# Nanobody design against a fungal Gti1/Pac2 domain

A surface that mixes exposed backbone, flexible polar side chains and scattered nonpolar groups poses a problem of balance. A binder must replace the hydrogen bonds to water that it displaces while finding enough close packing to hold one orientation. Here that surface belongs to a Gti1/Pac2 family-domain-containing protein from Agaricomycetes, and the binder is a 113-residue nanobody (VHH).

Target sequence (possibly one domain of the protein): MPLSGTTADVQPFYGYVDTTEDALRLIEAARRGVLPRVTRRFNELERRSMIRSGAVFVFSVEESGIKRWTEGLTWSQSRISGNFLIYREVADRNILRSSHQVSDSSDGSQSGHPVESHITLKPNGLIKKASTITVKINGSDHHLISYFTQEDVHSGRLHRPTSRSDLMALKIPAELLQSANFRYPLKLDGQRIGISQL

Starting nanobody: DVQLVESGGGLVQPGGSLRLSCAASESNISLYPNAWYRQGPGEQRELVAVIFPDGKILYADSVKGRFTISRDNAKNMVYLLMSNLRPEDTAVYYCNRLMGRPWGQGTQVTVSS

Folding the sequences together gives this model.
Amino acid sequence: MPLSGTTADVQPFYGYVDTTEDALRLIEAARRGVLPRVTRRFNELERRSMIRSGAVFVFSVEESGIKRWTEGLTWSQSRISGNFLIYREVADRNILRSSHQVSDSSDGSQSGHPVESHITLKPNGLIKKASTITVKINGSDHHLISYFTQEDVHSGRLHRPTSRSDLMALKIPAELLQSANFRYPLKLDGQRIGISQL
Amino acid sequence: DVQLVESGGGLVQPGGSLRLSCAASESNISLYPNAWYRQGPGEQRELVAVIFPDGKILYADSVKGRFTISRDNAKNMVYLLMSNLRPEDTAVYYCNRLMGRPWGQGTQVTVSS
């Protein structure tokens, strides 16, 4: 009797997504079944377990039913960096101080960043890096969300996809590159300033 | 290819103990969250415990205080020490790196009087 479920290993990637190529490689790996895709919303224990520094998720609305990715954490206003939106975890208690400071900054002479100027970032908090590119796979747009902390990246604990030989063996197909909606040219992506500028 | 192999299951009386083992084929276990899941008869697979690279541990409420996850990075082993076992703990137990596939064969734990 053949054993049901005998398939190639599908092991999640845990690490640091630095470049657009890193993201495309992970999306292609998920397309091929080398990496898992999210197929449903996480329950509470799963969220507490899976939303951590080094976590990376690939999903589509069609497969997962997730129209809006959320974790129940409080984030800064997004910042665009190349082909990514960057969010930083906010300390909850400082929201009350933000409302007080907003009244002080209502004069407008300091050119408003009303959200960011009145929040306090969590020390060594999570950074969420959401790909602005979507890749159409079998008629469905696929997205990538990744998480890290500055300390984990600077310490070298989180490695890039380049550290996995099975991922590096994948050739990114030309049609995948042609289907992506880049905000920033792929050839210039490696010239972005590093994590220390976040 | 990474392979995770479960062992240590068996038949045990209520209140008994077992230690499950998860052997990894690669020497990188400390770089990943390592988790135990279980699937009872006719049930969906559920997360039971996880140990993270930084050593933080989370348990499902149903096993908190009775189960202990641990790892030995030098041996590439993850363990689940199960104490005070109950009939509802009867399941096939699997180790995995959160969202990993395929699932291994698992190890059967049966708690019956």

All structures and outcomes here are computed from models of the interface, not measured. Residues are numbered sequentially along each chain, not by an antibody scheme. Each candidate is made from, and compared with, the best design so far, called the template. The first template is the starting nanobody, which has no reliably predicted position on the target.

## CDR1 and CDR3

The first candidate, p.Tyr32Trp/p.Pro102Tyr, comes out behind in the prediction. It enlarges an aromatic side chain in CDR1 and replaces a rigid proline in CDR3 with another aromatic residue. Neither design docks convincingly, so no contacts are available to explain the loss or assign it to either edit.

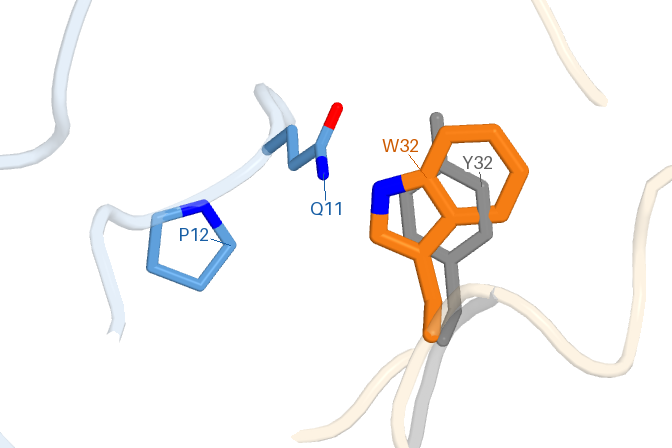
The p.Tyr32Trp edit near target Gln11 and Pro12, with the old binder laid onto the new pose, the old side chain gray, the new one orange and target residues blue. Each close-up shows one of several predicted models, with close polar atoms joined by dashes; a bond that most other predictions lack is treated as absent in the text.

With p.Pro33Gln/p.Gly100Ser, predicted affinity is far higher. A defined complex appears, in which Gln33 of CDR1 hydrogen-bonds to and lies against target Tyr14, while Ser100 of CDR3 hydrogen-bonds to target Gln11. Neither proline nor glycine has a side chain that can make such bonds, so the new polar groups plausibly help fix the orientation. This comparison cannot divide the credit between them. Both edits enter the template.

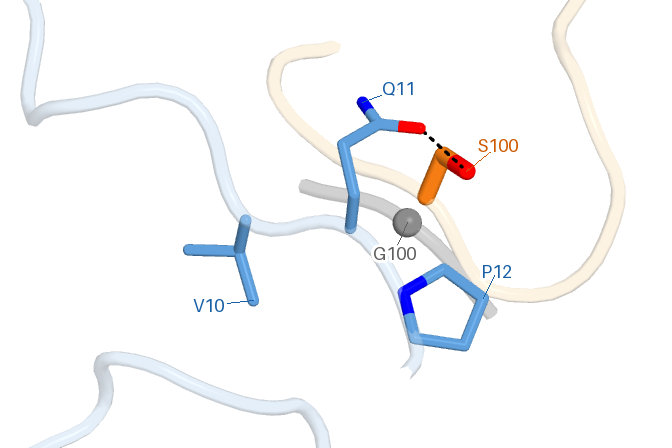
The p.Gly100Ser edit with target Val10, Gln11 and Pro12.

The CDR3 pair p.Leu98Phe/p.Ser100Val brings a large predicted loss. In the template, Leu98 rests against target Ser49 and Met50, and Ser100 bonds to target Gln11. The candidate has no dependable binding position. Valine lacks the hydroxyl for that bond, and phenylalanine may fit the leucine's space poorly, so either edit could be responsible.

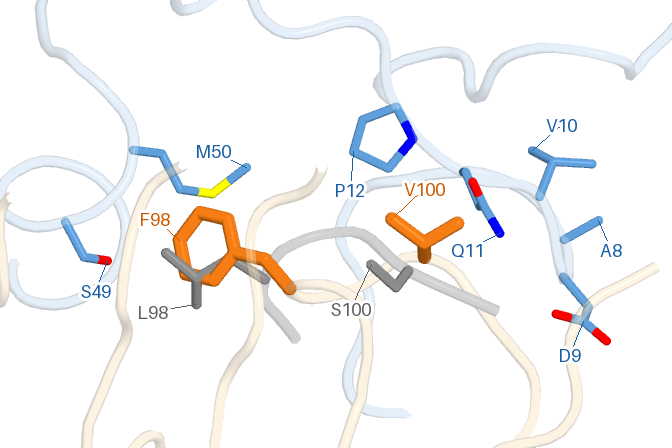
The p.Leu98Phe/p.Ser100Val edits with target Ala8 to Pro12, Ser49 and Met50.

## CDR2 and the target helix

Next, p.Leu58Phe falls far behind in the prediction. Leu58 of CDR2 lies against Arg48 and Ser49 on a target helix, and with phenylalanine there the model no longer places the nanobody with confidence. The broader, stiffer ring may be hard to accommodate among this template's neighboring side chains, though no contacts remain to confirm that.

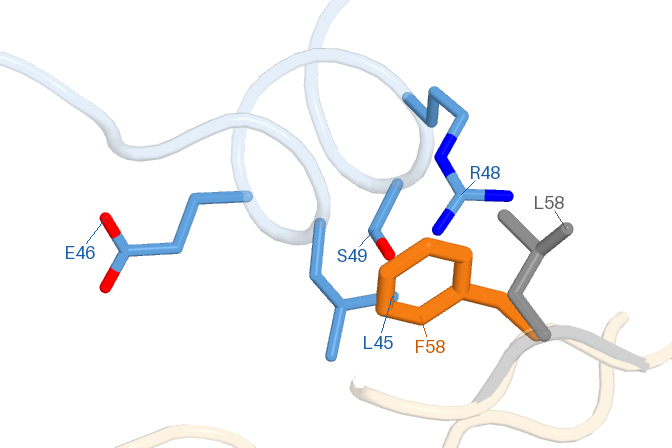
The p.Leu58Phe variant laid onto the earlier design's pose, with target Leu45, Glu46, Arg48 and Ser49.

Also in CDR2, p.Phe52Asn gives a predicted gain. Binder Phe52 presses against target Ser49 and Arg52, whereas the smaller asparagine only grazes them. The new contacts belong to binder Gln33, which now hydrogen-bonds to the backbone of target Ser49 and both bonds to and lies along target Arg52. Removing the ring seems to give the glutamine access to these partners, so an edit can help through a neighbor even as its own contacts fade. Asn52 is carried forward.

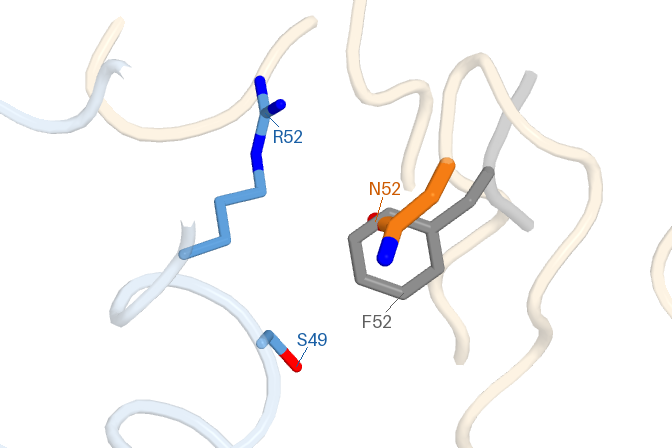
The p.Phe52Asn edit with target Ser49 and Arg52.

## Positions 29 and 33 of CDR1

Predicted affinity is essentially unchanged by p.Ile29Val. Neither side chain keeps a lasting contact with the target, which probably explains why removing one carbon matters so little. The template retains Ile29.

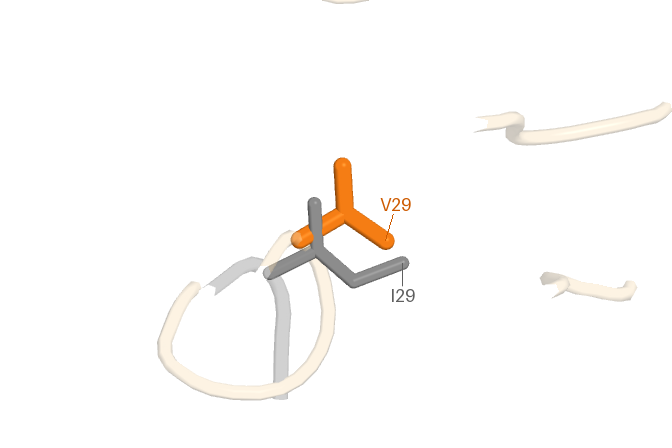
The p.Ile29Val edit, with no target residue close enough to be drawn.

The candidate p.Gln33Asn/p.Arg101Ser comes out far behind in the prediction. In the template, Gln33 engages target Ser49 and Arg52, while Arg101 of CDR3 lies against target Val10 and pairs with it through a hydrogen bond between their backbones. After the edits, the complex is too uncertain to interpret. Asparagine shortens the reach of the amide, and serine keeps the backbone groups but offers little packing surface. Their effects cannot be separated here.

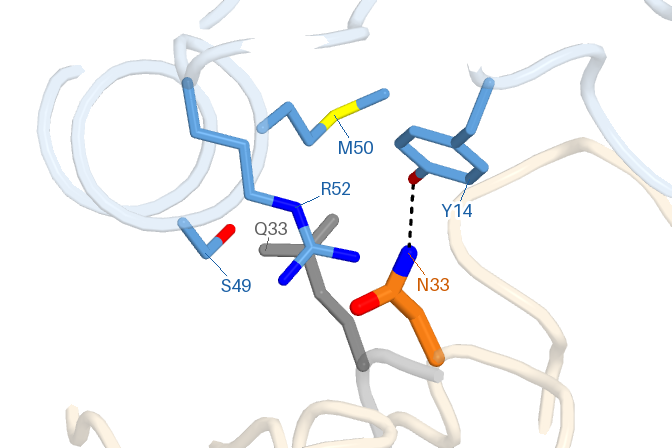
The p.Gln33Asn edit with target Tyr14, Ser49, Met50 and Arg52.

For p.Gln33Ile, predicted affinity is much lower, and no credible docking is found. Isoleucine cannot reproduce the glutamine's hydrogen bonds to target Arg52 and the Ser49 backbone, and it branches close to its own main chain. This single edit suggests that nonpolar bulk is a poor substitute for a long, flexible polar side chain at position 33.

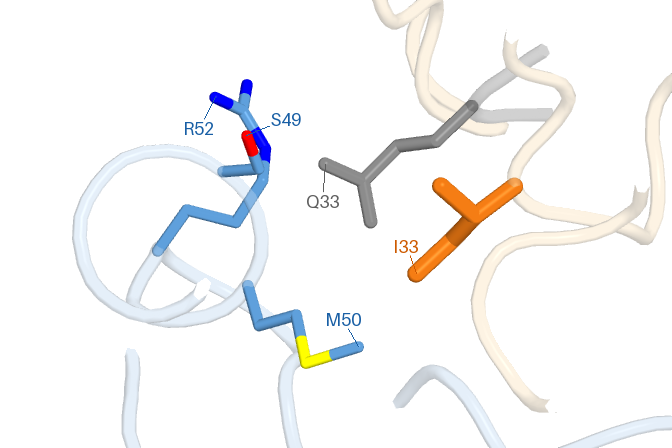
The p.Gln33Ile edit with target Ser49, Met50 and Arg52.

## CDR3 and the target's N-terminal loop

On its own, p.Ser100Val produces a large predicted loss. Valine still touches target Gln11, but nonpolar contact replaces the serine's hydrogen bond. The likely cost is covering a polar amide without giving it a partner. This edit could also have been enough to cause the earlier loss alongside p.Leu98Phe, leaving the effect of Phe98 unresolved.

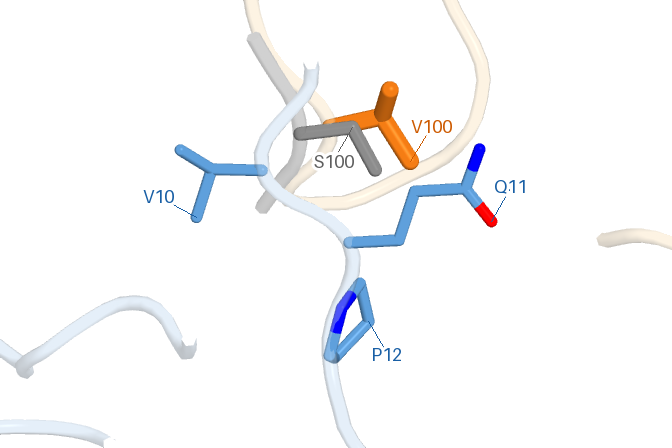
The p.Ser100Val edit with target Val10, Gln11 and Pro12.

Combining p.Gln33Asn/p.Ser100Gly leaves predicted affinity far lower. Asn33 only brushes target Ser49 and Arg52, without the glutamine's hydrogen bonds. Gly100 loses the bond to target Gln11 and makes just a glancing contact with Val10. The nanobody shifts, bringing its Val2 against target Asp9 while its Arg101 stops packing against Val10. Polar attachments are weakened in both CDR1 and CDR3, so the loss belongs to the pair.

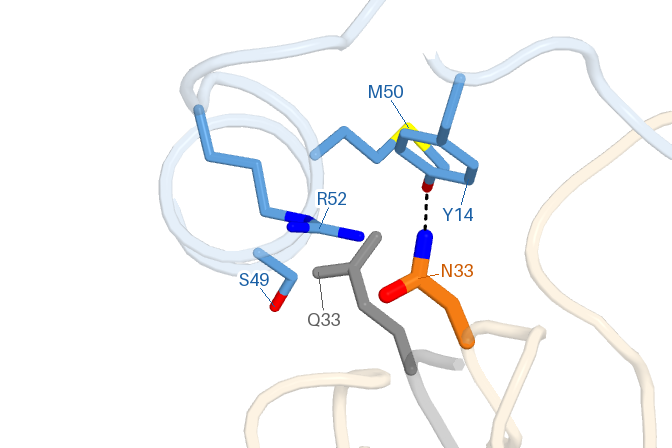
The p.Gln33Asn edit with target Tyr14, Ser49, Met50 and Arg52.

With p.Pro102Lys, the candidate lands far behind in the prediction. Lysine lies against target Asp9 as proline does, but forms no salt bridge despite the opposite charge. Elsewhere, hydrogen bonds disappear between binder Val2 and target Asp9, binder Gln33 and target Arg52, and the backbones of binder Arg101 and target Val10. Arg101 also approaches the similarly charged target Arg37.

New contacts from binder Tyr32 to target Gln11 and from the backbone of binder Tyr59 to target Arg48 do not make up the difference. Proline restricts backbone rotation, so it may hold CDR3 in a shape suited to the target loop.

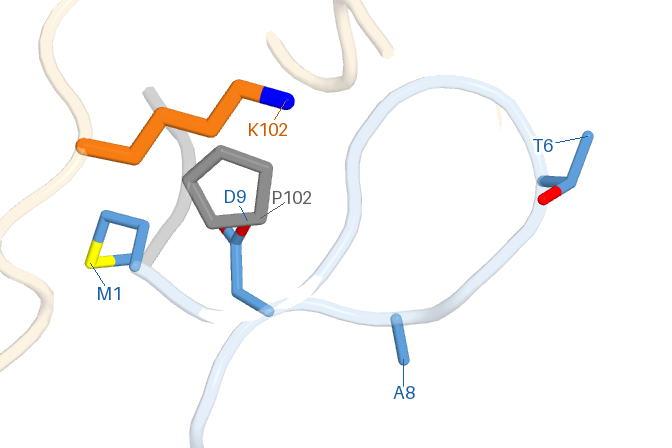
The p.Pro102Lys edit with target Met1, Thr6, Ala8 and Asp9.

## Binder positions 52 and 100

The edit p.Asn52Asp results in a large predicted loss. Binder Asn52 sits at the margin of target Ser49 and Arg52, where a negative charge might seem attractive, yet the aspartate variant cannot be placed reliably. The asparagine's faint contacts do not explain this. Possibly the carboxylate is costly to remove from water, or it disturbs the bonding of binder Gln33 to the same target residues.

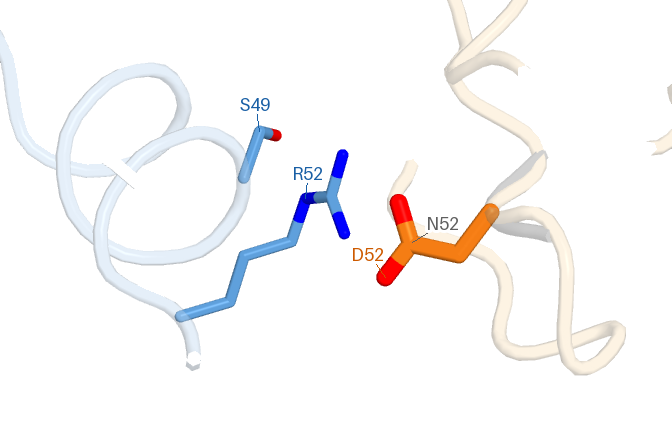
The p.Asn52Asp variant laid onto the earlier design's pose, with target Ser49 and Arg52.

Predicted affinity is much lower with p.Ser100Gly alone. The hydrogen bond to target Gln11 gives way to a faint contact with Val10, and new packing between binder Val2 and target Asp9 does not compensate. This reversion isolates the value of Ser100. Glycine is smaller than serine and valine is larger, and both fare badly, which points to the hydroxyl as the useful feature.

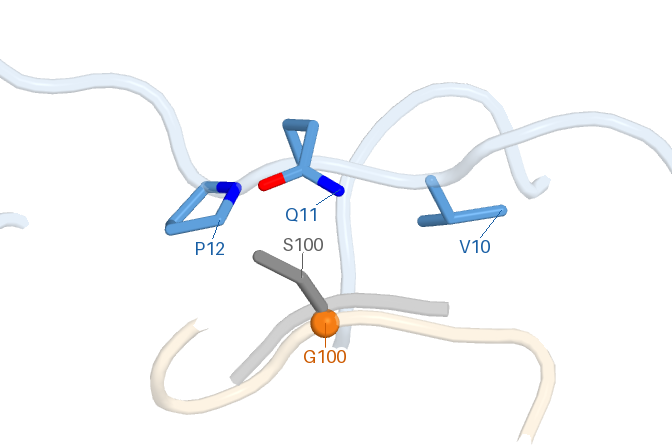
The p.Ser100Gly edit with target Val10, Gln11 and Pro12.

## Positions 58 and 59 of CDR2

Applied to the current template, p.Leu58Phe comes out ahead in the prediction. Phenylalanine covers target Arg48 and Ser49 as leucine does, and the backbone of binder Tyr59 gains a hydrogen bond to Arg48. In exchange, binder Val2 loses its backbone bond to target Asp9, and binder Leu98 no longer packs against Ser49. Phe58 joins the template.

The same edit caused a large predicted loss when binder position 52 was phenylalanine, and Asn52 is the only difference between the two backgrounds. Both positions face target Ser49, so two rings may crowd a patch that accommodates one. An edit's value can therefore reverse once a neighbor changes.

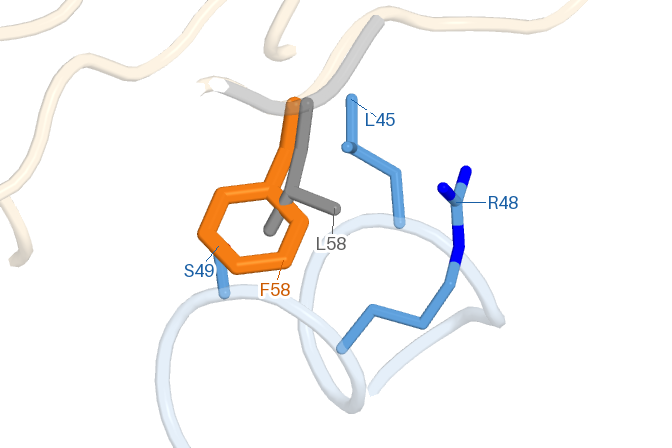
The p.Leu58Phe edit with target Leu45, Arg48 and Ser49.

The candidate p.Tyr59Trp is level with the template in the prediction. Position 59 bonds to target Arg48 through its backbone, which tryptophan provides just as tyrosine does. Binder Asp1 gains packing against target Asp9 with no evident benefit, and Tyr59 stays.

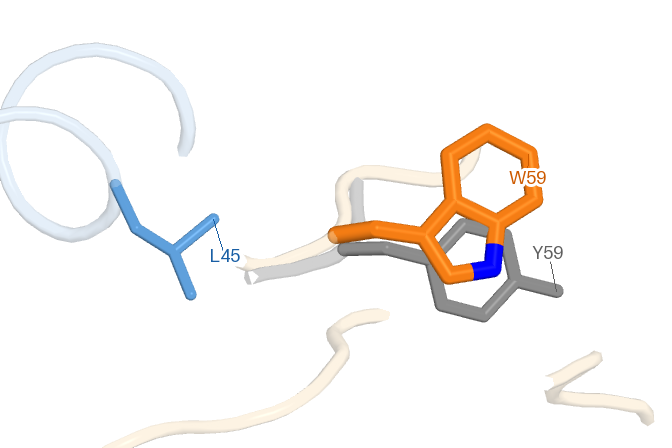
The p.Tyr59Trp edit with target Leu45.

With p.Asn28Asp/p.Tyr59Trp, predicted affinity again stays about the same. Position 28 in CDR1 has no persistent target contact as either amide or acid, and Trp59 preserves the backbone bond to target Arg48. Neither edit is adopted.

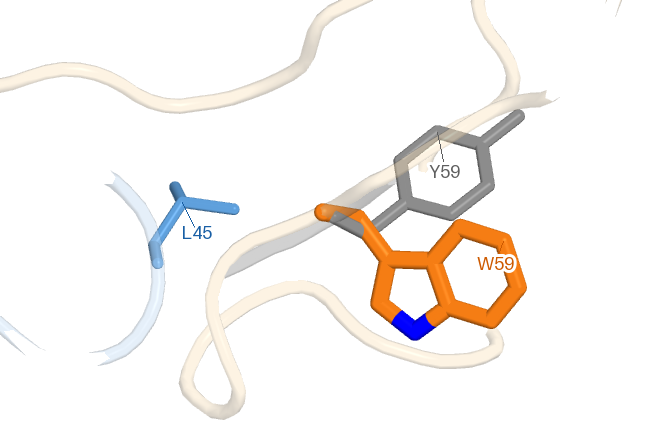
The p.Tyr59Trp edit with target Leu45.

## The assembled interface

The best design overall carries p.Pro33Gln/p.Phe52Asn/p.Leu58Phe/p.Gly100Ser. Its predicted affinity is far higher than that of the starting nanobody, and its interface is modelled with confidence.

Final nanobody: DVQLVESGGGLVQPGGSLRLSCAASESNISLYQNAWYRQGPGEQRELVAVINPDGKIFYADSVKGRFTISRDNAKNMVYLLMSNLRPEDTAVYYCNRLMSRPWGQGTQVTVSS

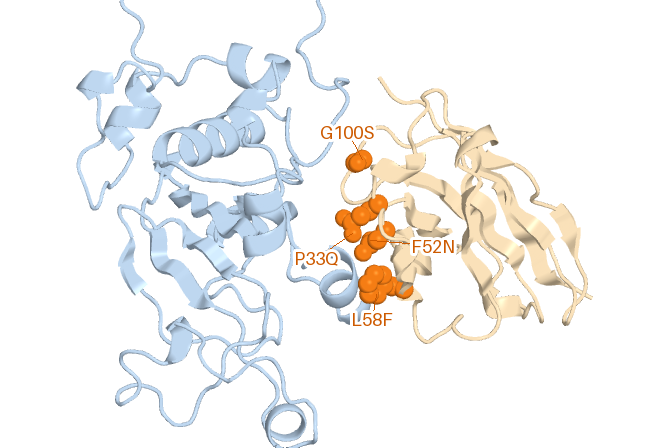
The whole final complex, with the target pale blue, the binder pale orange and the side chains that differ from the start shown as orange spheres.

Along the target's N-terminal loop, the predictions favor a small hydroxyl side chain at binder position 100 to bond with Gln11. They also favor keeping binder Pro102 against Asp9, next to the backbone pairing of binder Arg101 with Val10. Nonpolar residues complete the CDR3 surface, with Leu98 on target Met50 and Met99 on target Pro36, Met50 and Phe57.

Around the target helix, they favor a long amide at binder position 33, reaching the Ser49 backbone and lying along Arg52. A small neutral residue suits binder position 52, and with asparagine there, an aromatic ring at 58 is preferred over leucine against target Arg48 and Ser49. Binder Leu47, Val50 and Pro53 add packing, while Tyr59 contributes through its backbone. Like charges remain close between binder Asp1 and target Asp9 and between binder Asp61 and target Glu44, with their cost untested.

The predictions argue against isoleucine at binder position 33, losing the hydroxyl at 100, aspartate at 52, lysine at 102, and phenylalanine at both 52 and 58 together.